# Design review: a minibinder against an Enterococcus DUF5105 domain-containing protein

The binder covered a surface of strands and adjoining loops on its target, a DUF5105 domain-containing protein from Enterococcus. Aromatic and aliphatic side chains lay there among polar and charged ones. All structures and outcomes described here were predicted by computation, and none was measured in an experiment.

Target sequence: MDKLNQTINEKNQEIDQLKQQDGTKAKEEVTEAQRKTAEEFGQLAIDKSLSRNELTEKLKDVATQEVIDKLSPVDDDHQHDDYGSYSFTLGDVQTYAQTSSVKEEQNFVVFVDYTIGNPQFKDVKPQKIKGGLTVTEKQVDGQWKVTDFSYFTR

Starting binder sequence: GKYTEKQKTRIKKAKLIAIAHARLFNSANNFTLTPIEDDDPDDPVRLEIKIKNKDGDNRITIDVDKDGKYSVLKEKNGDPVEKIEGVFEN

Co-folded model of the target and the binder:
């Protein structure tokens, strides 16, 4: 009686440890390639000197169409594109994997410094920005792609 | 109505801040200036940007004062979600 109960308890503990290891393994599978993808996305996302068409072409293999549409949204009331009117200079970029990553979803923070201006605003100096993005990647048809993001400033 | 040259410069600063700090939009015409034509030229300029889409009703409010101090307030469905303050470099 007591030996059987002890064996059952030991097996239950062993099962719990294996479940815990599976979660840890998923976090360890974040790769440098996926970090580089998040970094590339972040740099393109804040580059307001790119036209909508240029941005879309550069992101075709990096992000889902839903993300591209979120990045360059259509206002239901207005249909103009101002992206190509701005100057842009990239500064420091630092990209980190977040601890929220699991085997099916990898999350990153991209800290991105940049300077943005408008050449037509001769009386306004370009502005330095300490920016950032959260970036989510998932496998889509066997390829890791950006499936969501959000901006923040720091 | 007419804006002074100082007010025109602050409007340009607000537009630049909107693009730098906000999730911008494909249209320069989705800005609303509130209210500056009949105000003291030293009062802050306010630019409001409203975007309706599948993510909900989003509003971004940018204030730029006469000294180049600015604030950015982002709201989603009426709730504040982010506020940023800074100063334009001269």
């Amino acid at each position: 009686m007591d030996k059987l109960n002890q064996t059952i308890n030991e097996k239950n503990q062993e099962i719990d440890q294996l479940k815990q290891q599976d979660g840890t393994k998923a976090k360890e599978e974040v790769t440098e390639a996926q970090r580089k993808t998040a970094e590339e996305f972040g740099q393109l996302a804040i580059d307001k000197s790119l036209s909508r068409n240029e941005l879309t072409e550069k992101l075709k293999d990096v992000a889902t169409q839903e993300v591209i549409d979120k990045l360059s949204p259509v206002d239901d009331d207005h249909q103009h594109d101002d992206y190509g009117s701005y100057s842009f200079t990239l500064g420091d970029v630092q990209t980190y994997a977040q601890t929220s990553s699991v085997k099916e979803e990898q999350n990153f923070v991209v800290f991105v410094d940049y300077t943005i201006g408008n050449p037509q605003f001769k009386d306004v100096k370009p502005q330095k920005i300490k920016g950032g993005l959260t970036v989510t990647e998932k496998q889509v048809d066997g390829q890791w792609k950006v499936t969501d993001f959000s901006y923040f400033t720091r | 109505g007419k804006y002074t040259e100082k007010q025109k410069t602050r409007i340009k600063k607000a537009k630049l801040i909107a693009i730098a700090h906000a999730r911008l939009f494909n249209s320069a015409n989705n800005f609303t200036l509130t209210p500056i034509e009949d105000d003291d030229p030293d009062d802050p300029v306010r630019l409001e940007i409203k975007i309706k889409n599948k993510d909900g009703d989003n509003r971004i409010t940018i204030d730029v004062d006469k000294d180049g101090k600015y604030s950015v307030l982002k709201e989603k469905n009426g709730d504040p979600v982010e506020k940023i303050e800074g100063v334009f470099e001269n």

The 90-residue binder engaged mainly through its first helix. Its Leu16, Ile19 and Ala20 covered a patch including target Tyr86, Ile116 and Ile129, while its Thr9 and Lys12 made polar contacts with target Asp123. Each mutant was built on and compared with the best design so far, called the reference.

## 1. Val45Ile+Phe88Leu

Val45Ile+Phe88Leu gave a predicted gain and became the reference. Binder position 45, on strand 2, had no stable target contact before or after. In the binder's terminal loop, Phe88 had rested against target Val124 and Gln127, whereas leucine only grazed Gln127. The binder shifted, bringing its Lys13 and Leu16 against Gln127 and giving up the polar contacts with target Asp123. The smaller side chain may have let the helix settle better, but neither mutation was tested alone.

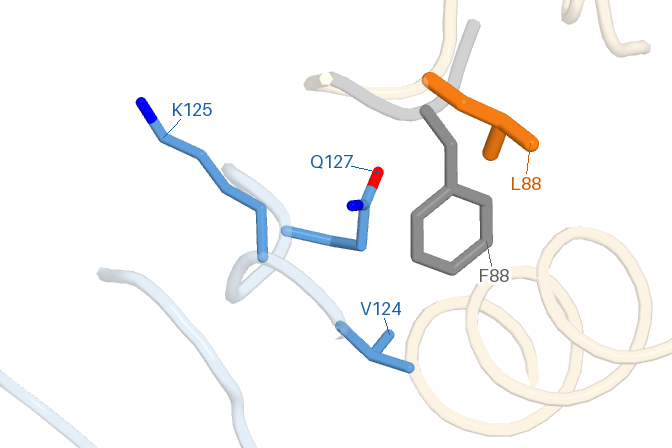
Phe88Leu near target Val124, Lys125 and Gln127, with the old side chain gray, the new one orange and target residues blue. Dashes in these pictures mark polar contacts in a single prediction; the text goes by what most predictions agree on, which may be fewer bonds.

## 2. Lys13Ala+Leu16Ser

Lys13Ala+Leu16Ser caused a large predicted loss. On the binder helix, Lys13 had touched target Val124 and Gln127, and Leu16 had nestled among target Tyr86, Ile116, Gly117, Phe121 and Gln127. The mutant could not be placed reliably. A small polar serine would suit that largely hydrophobic patch poorly, although this pair did not separate the two effects.

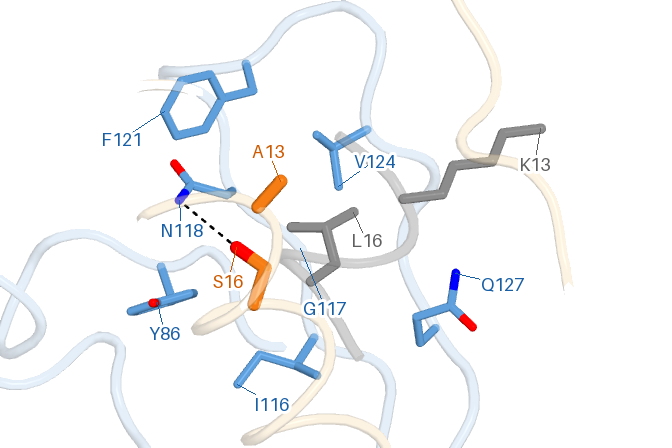
Lys13Ala+Leu16Ser with target Tyr86, Ile116, Phe121, Val124 and Gln127.

## 3. Lys12Gln+Leu88Tyr

A predicted loss followed Lys12Gln+Leu88Tyr. Glutamine preserved the helix's packing against target Phe121 and Val124 and hydrogen-bonded to Asn118. The loop tyrosine bonded to target Gln127 and the Lys125 backbone. However, the binder moved, parting its Lys13 and Ile17 from Gln127 and its Leu16 from Phe121. The new hydrogen bonds apparently did not repay the lost packing.

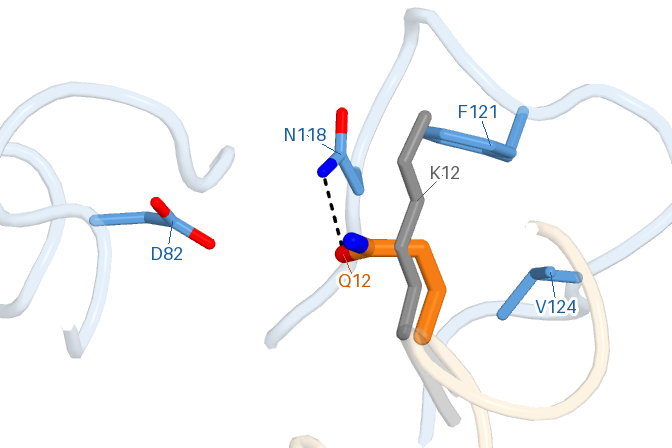
Lys12Gln near target Asn118, Phe121 and Val124, with the old binder laid onto the new pose.

## 4. Glu89Asp

Glu89Asp left the prediction essentially unchanged and was not kept. The shorter acidic residue in the binder's terminal loop still lay against target Lys125 and Lys128, and its backbone still hydrogen-bonded to Gln127. It traded packing against Gln127 for a bond to the Lys128 backbone, seemingly an even exchange.

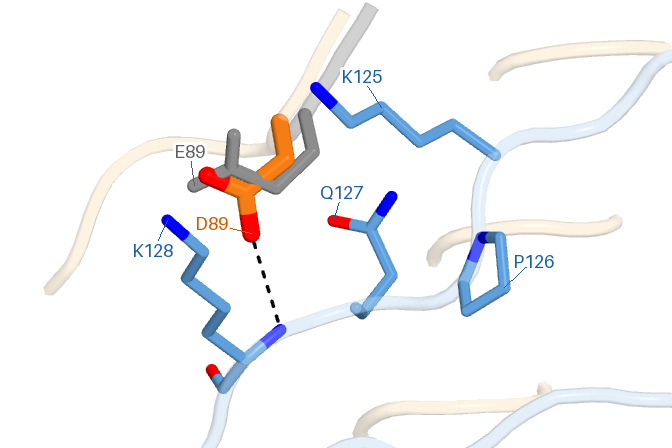
Glu89Asp beside target Lys125, Pro126, Gln127 and Lys128.

## 5. Ala20Met

Ala20Met produced a large predicted loss. The helix alanine had fitted against target Tyr114, Ile116 and Ile129. Methionine retained only the isoleucines, and the binder shifted, drawing its Lys13 and Ile17 away from target Gln127. There was probably too little room for a long side chain where the helix lay against the target's strands.

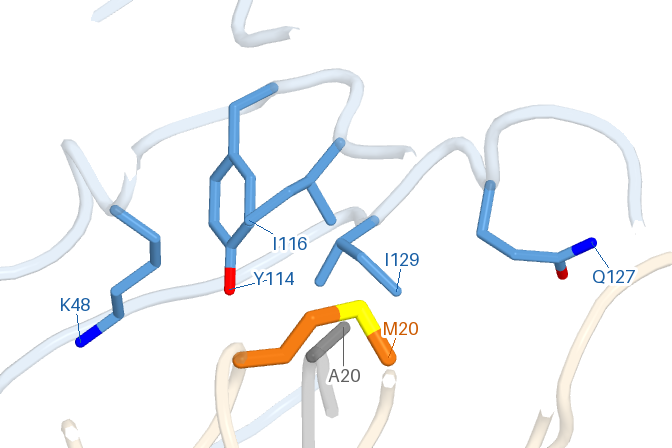
Ala20Met among target Tyr114, Ile116 and Ile129.

## 6. Leu24Pro+Leu88Gly

With Leu24Pro+Leu88Gly, the predicted loss was large. Both binder positions made only glancing contact before and after, but the pose changed and binder Ala20 left target Ile116. Proline lacks the backbone hydrogen needed for helical bonding and may have distorted the helix, while glycine may have loosened the terminal loop.

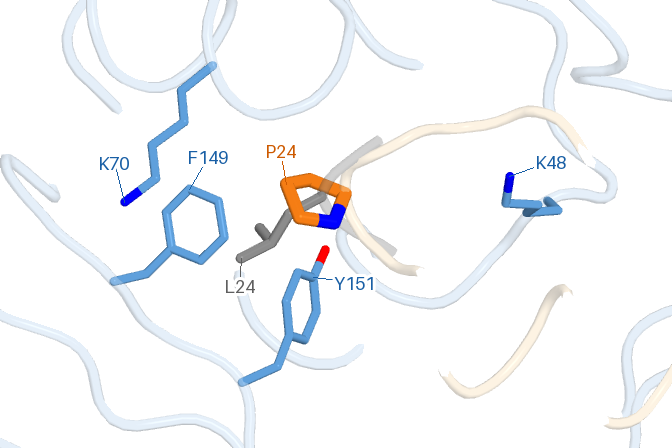
Leu24Pro near target Lys48, Lys70, Phe149 and Tyr151.

## 7. Glu82Tyr

Glu82Tyr led to a large predicted loss. From binder strand 5, glutamate had touched target Leu4 and hydrogen-bonded to Thr153. Tyrosine leaned on target Tyr151 instead, and in the altered pose binder His21 also lost Thr153. This suggested that a bulky ring was a poor substitute for the polar link at this edge.

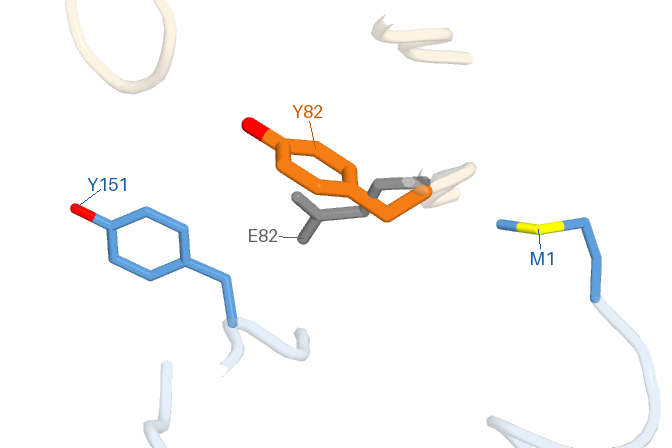
Glu82Tyr with target Met1 and Tyr151, the old binder laid onto the new pose.

## 8. Lys12Trp+Glu89Ser

Lys12Trp+Glu89Ser incurred a large predicted loss. Binder Lys12 had lain along target Phe121 and Val124, and binder Glu89 against target Lys125, Gln127 and Lys128. No trustworthy pose emerged for the mutant, so crowding by tryptophan and removal of an acid near the target lysines both remained possible causes.

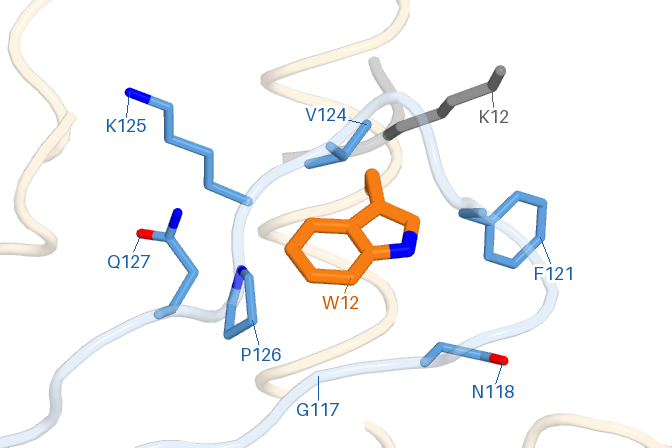
Lys12Trp with target Asn118, Phe121, Val124 and Gln127.

## 9. Glu89Phe

The outcome of Glu89Phe was a predicted loss. The loop residue kept its backbone hydrogen bond to target Gln127 but no longer packed against Lys125, Gln127 or Lys128, and the binder shifted. Since aspartate had been tolerated, this lysine-rich stretch of the target appeared to prefer an acid to an aromatic ring.

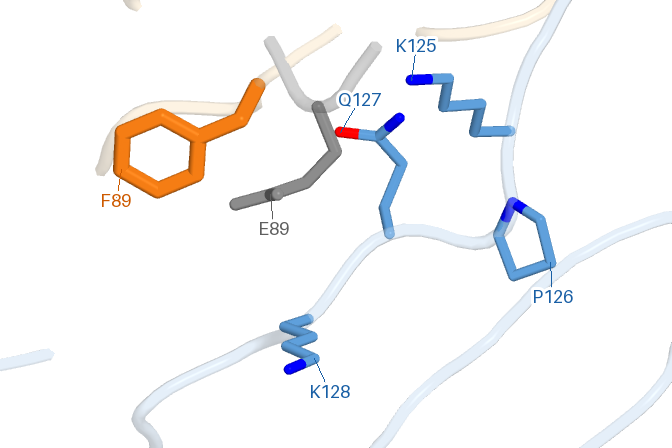
Glu89Phe beside target Lys125, Pro126, Gln127 and Lys128.

## 10. Tyr70Ile

Tyr70Ile brought a large predicted loss. The tyrosine on binder strand 4 had only brushed target Lys128, and isoleucine made no lasting contact, a difference too small to explain the result. Binder Ala20 lost target Ile116, and binder Glu82 lost its bond to target Thr153, so the ring may have supported the binder's own shape.

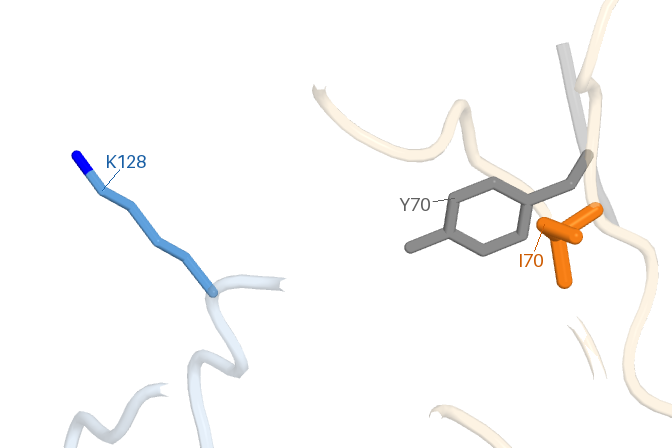
Tyr70Ile near target Lys128.

## 11. Leu24Phe+Lys83Ile

A large predicted loss accompanied Leu24Phe+Lys83Ile. On the helix, phenylalanine pressed against target Lys70, which leucine had scarcely reached, while binder Leu16 and Ala20 both came off target Ile116. The ring may have levered the helix aside. Binder position 83, on strand 5, had no persistent target contact in either form, though an effect on the fold remained possible.

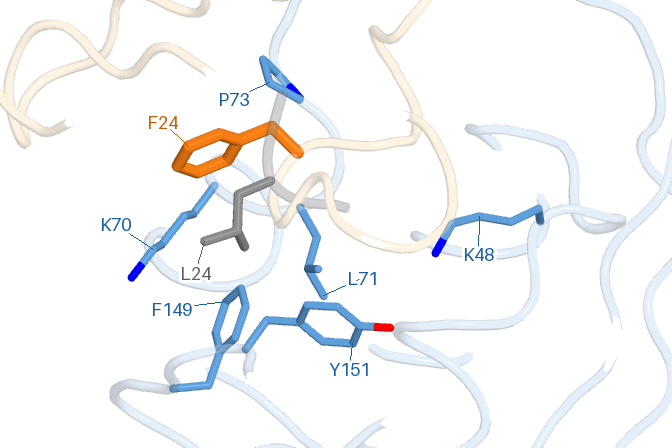
Leu24Phe among target Lys70, Leu71, Pro73 and Tyr151.

## 12. Arg23Phe

Arg23Phe yielded a predicted gain and was carried forward as the new reference. The helix arginine had hydrogen-bonded to target Tyr114 and the Ile46 backbone, and touched target Ile46, Lys48, Phe88 and Tyr151. Phenylalanine, in a shifted pose, kept only target Lys48 and Phe88. A rigid ring plausibly suited their nonpolar surfaces and avoided the cost of partly burying a charge.

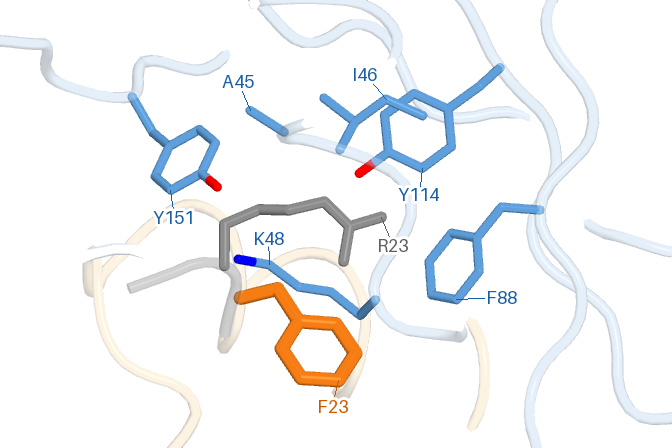
Arg23Phe among target Ile46, Lys48, Phe88, Tyr114 and Tyr151.

## 13. Ile19Trp+Leu24Phe

Ile19Trp+Leu24Phe resulted in a large predicted loss. Binder Ile19 had touched target Tyr86; tryptophan also reached target Lys48, Tyr83, Ser87 and Ile116. Binder position 24 swung from target Tyr151 and Thr153 to Leu71 and Ser72, and binder Ala20 lost target Ile129. The added bulk probably displaced the helix. Leu24Phe had now featured in two losses, but never alone.

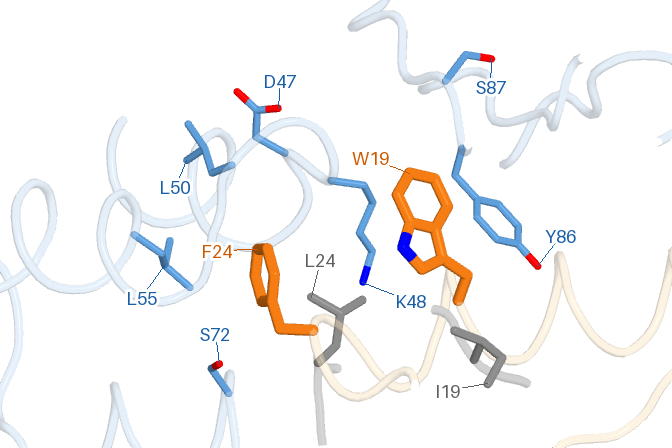
Ile19Trp+Leu24Phe near target Lys48, Ser72, Tyr86 and Ser87, with the old binder laid onto the new pose.

## 14. Lys13Ala+Ile84Thr

Lys13Ala+Ile84Thr made no appreciable predicted difference, and the reference stood. On the helix, alanine gave up target Val124 but kept Gln127. On strand 5, threonine hydrogen-bonded to target Thr153, which isoleucine had only skimmed. The mutations could have been individually neutral or could have offset each other.

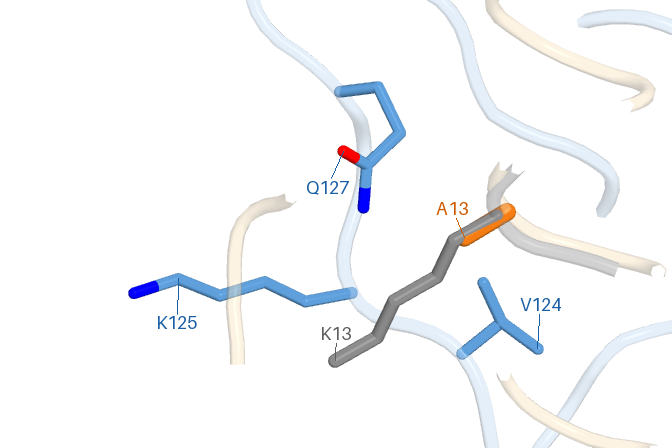
Lys13Ala beside target Val124, Lys125 and Gln127.

## 15. Ala20Leu

For Ala20Leu, the prediction was a large loss. Leucine touched target Ile116 and Ile129 as alanine had, but binder Lys13 and Ile17 lost target Gln127, and binder His21 lost target Thr153. Together with the methionine result, this pointed to a size limit that hydrophobic character could not overcome.

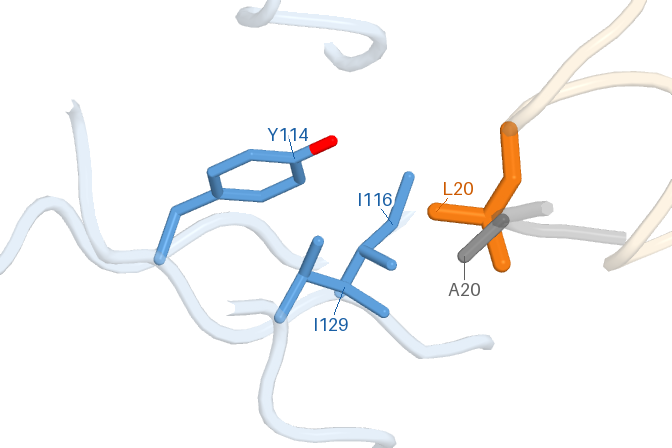
Ala20Leu against target Tyr114, Ile116 and Ile129.

## 16. Lys15Ile+Ile19Val

Lys15Ile+Ile19Val was predicted to be about neutral and was not adopted. Binder position 15 exchanged target Tyr83 for Phe121, while binder Val19 kept target Tyr86 and added Ile116. Modest aliphatic side chains seemed able to maintain this part of the helix's packing.

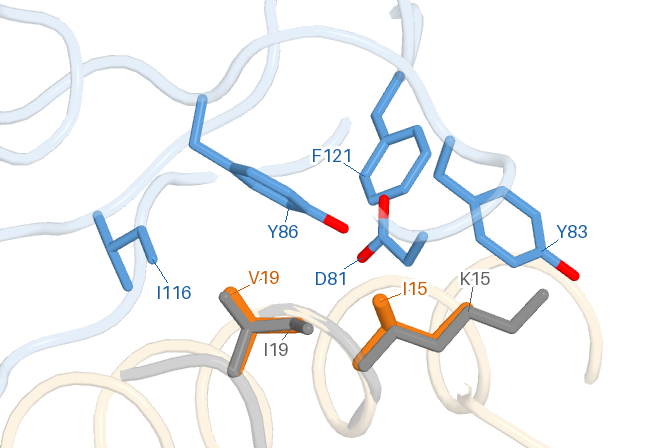
Lys15Ile+Ile19Val among target Tyr83, Tyr86, Ile116 and Phe121.

## 17. Lys13Ala

Lys13Ala alone gave neither a predicted gain nor a loss, leaving the reference in place. Alanine again retained target Gln127 and released Val124, so the lysine's length and charge appeared dispensable. That made Leu16Ser the likelier cause of the loss in mutant 2, although that mutant had been built on an earlier reference.

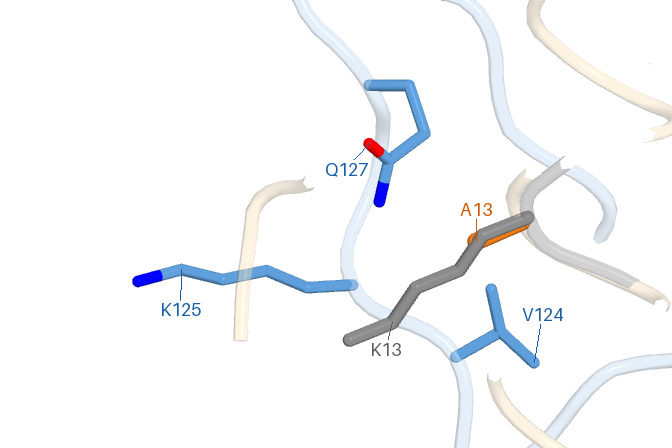
Lys13Ala with target Val124, Lys125 and Gln127.

## 18. Lys50His

The prediction stayed level with Lys50His, which was not retained. Neither side chain at this site on binder strand 2 made sustained contact with the target. Binder Ile84 picked up packing against target Thr153 and Arg154 without evident benefit.

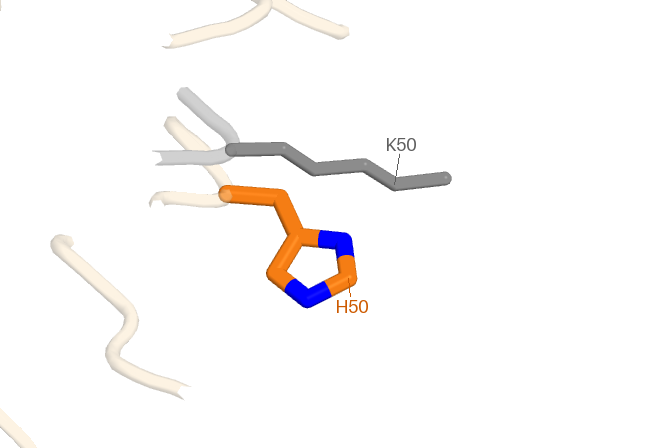
Lys50His, with no target residue close enough to be drawn.

## The final design and what the target favored

The best design was mutant 12, carrying Arg23Phe+Val45Ile+Phe88Leu. It showed a large predicted gain over the start, with a confidently modelled interface.

Final binder sequence: GKYTEKQKTRIKKAKLIAIAHAFLFNSANNFTLTPIEDDDPDDPIRLEIKIKNKDGDNRITIDVDKDGKYSVLKEKNGDPVEKIEGVLEN

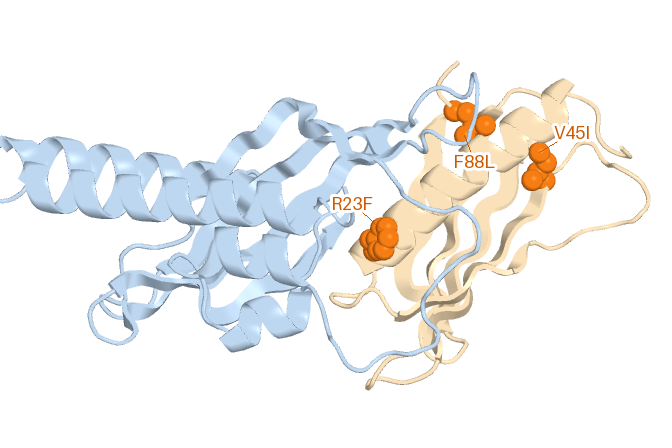
The final complex, with the target pale blue, the binder pale orange and side chains that differ from the start as orange spheres.

The predictions favored a closely seated helix with hydrophobic side chains matched to the available space. On the binder, that meant leucine at 16 against target Tyr86, Ile116 and Phe121; isoleucine or valine at 19 beside Tyr86; a small alanine at 20 over target Ile116 and Ile129; and phenylalanine at 23 against target Lys48 and Phe88. Around this core, they favored binder Glu82 bonded to target Thr153, an acid at binder position 89 near target Lys125 and Lys128, and retention of binder Tyr70. Binder positions 13, 15, 50 and 84 tolerated the substitutions tried.

The predictions disfavored larger residues at binder position 20 and aromatic replacements at 82 and 89. Paired mutations also cautioned, less conclusively, against serine at 16, tryptophan at 12 or 19, and proline or phenylalanine at 24. Extra contacts were an unreliable guide: polar links to target Asp123 returned in many losing mutants, whereas predicted losses repeatedly coincided with the helix slipping off target Ile116 or Gln127.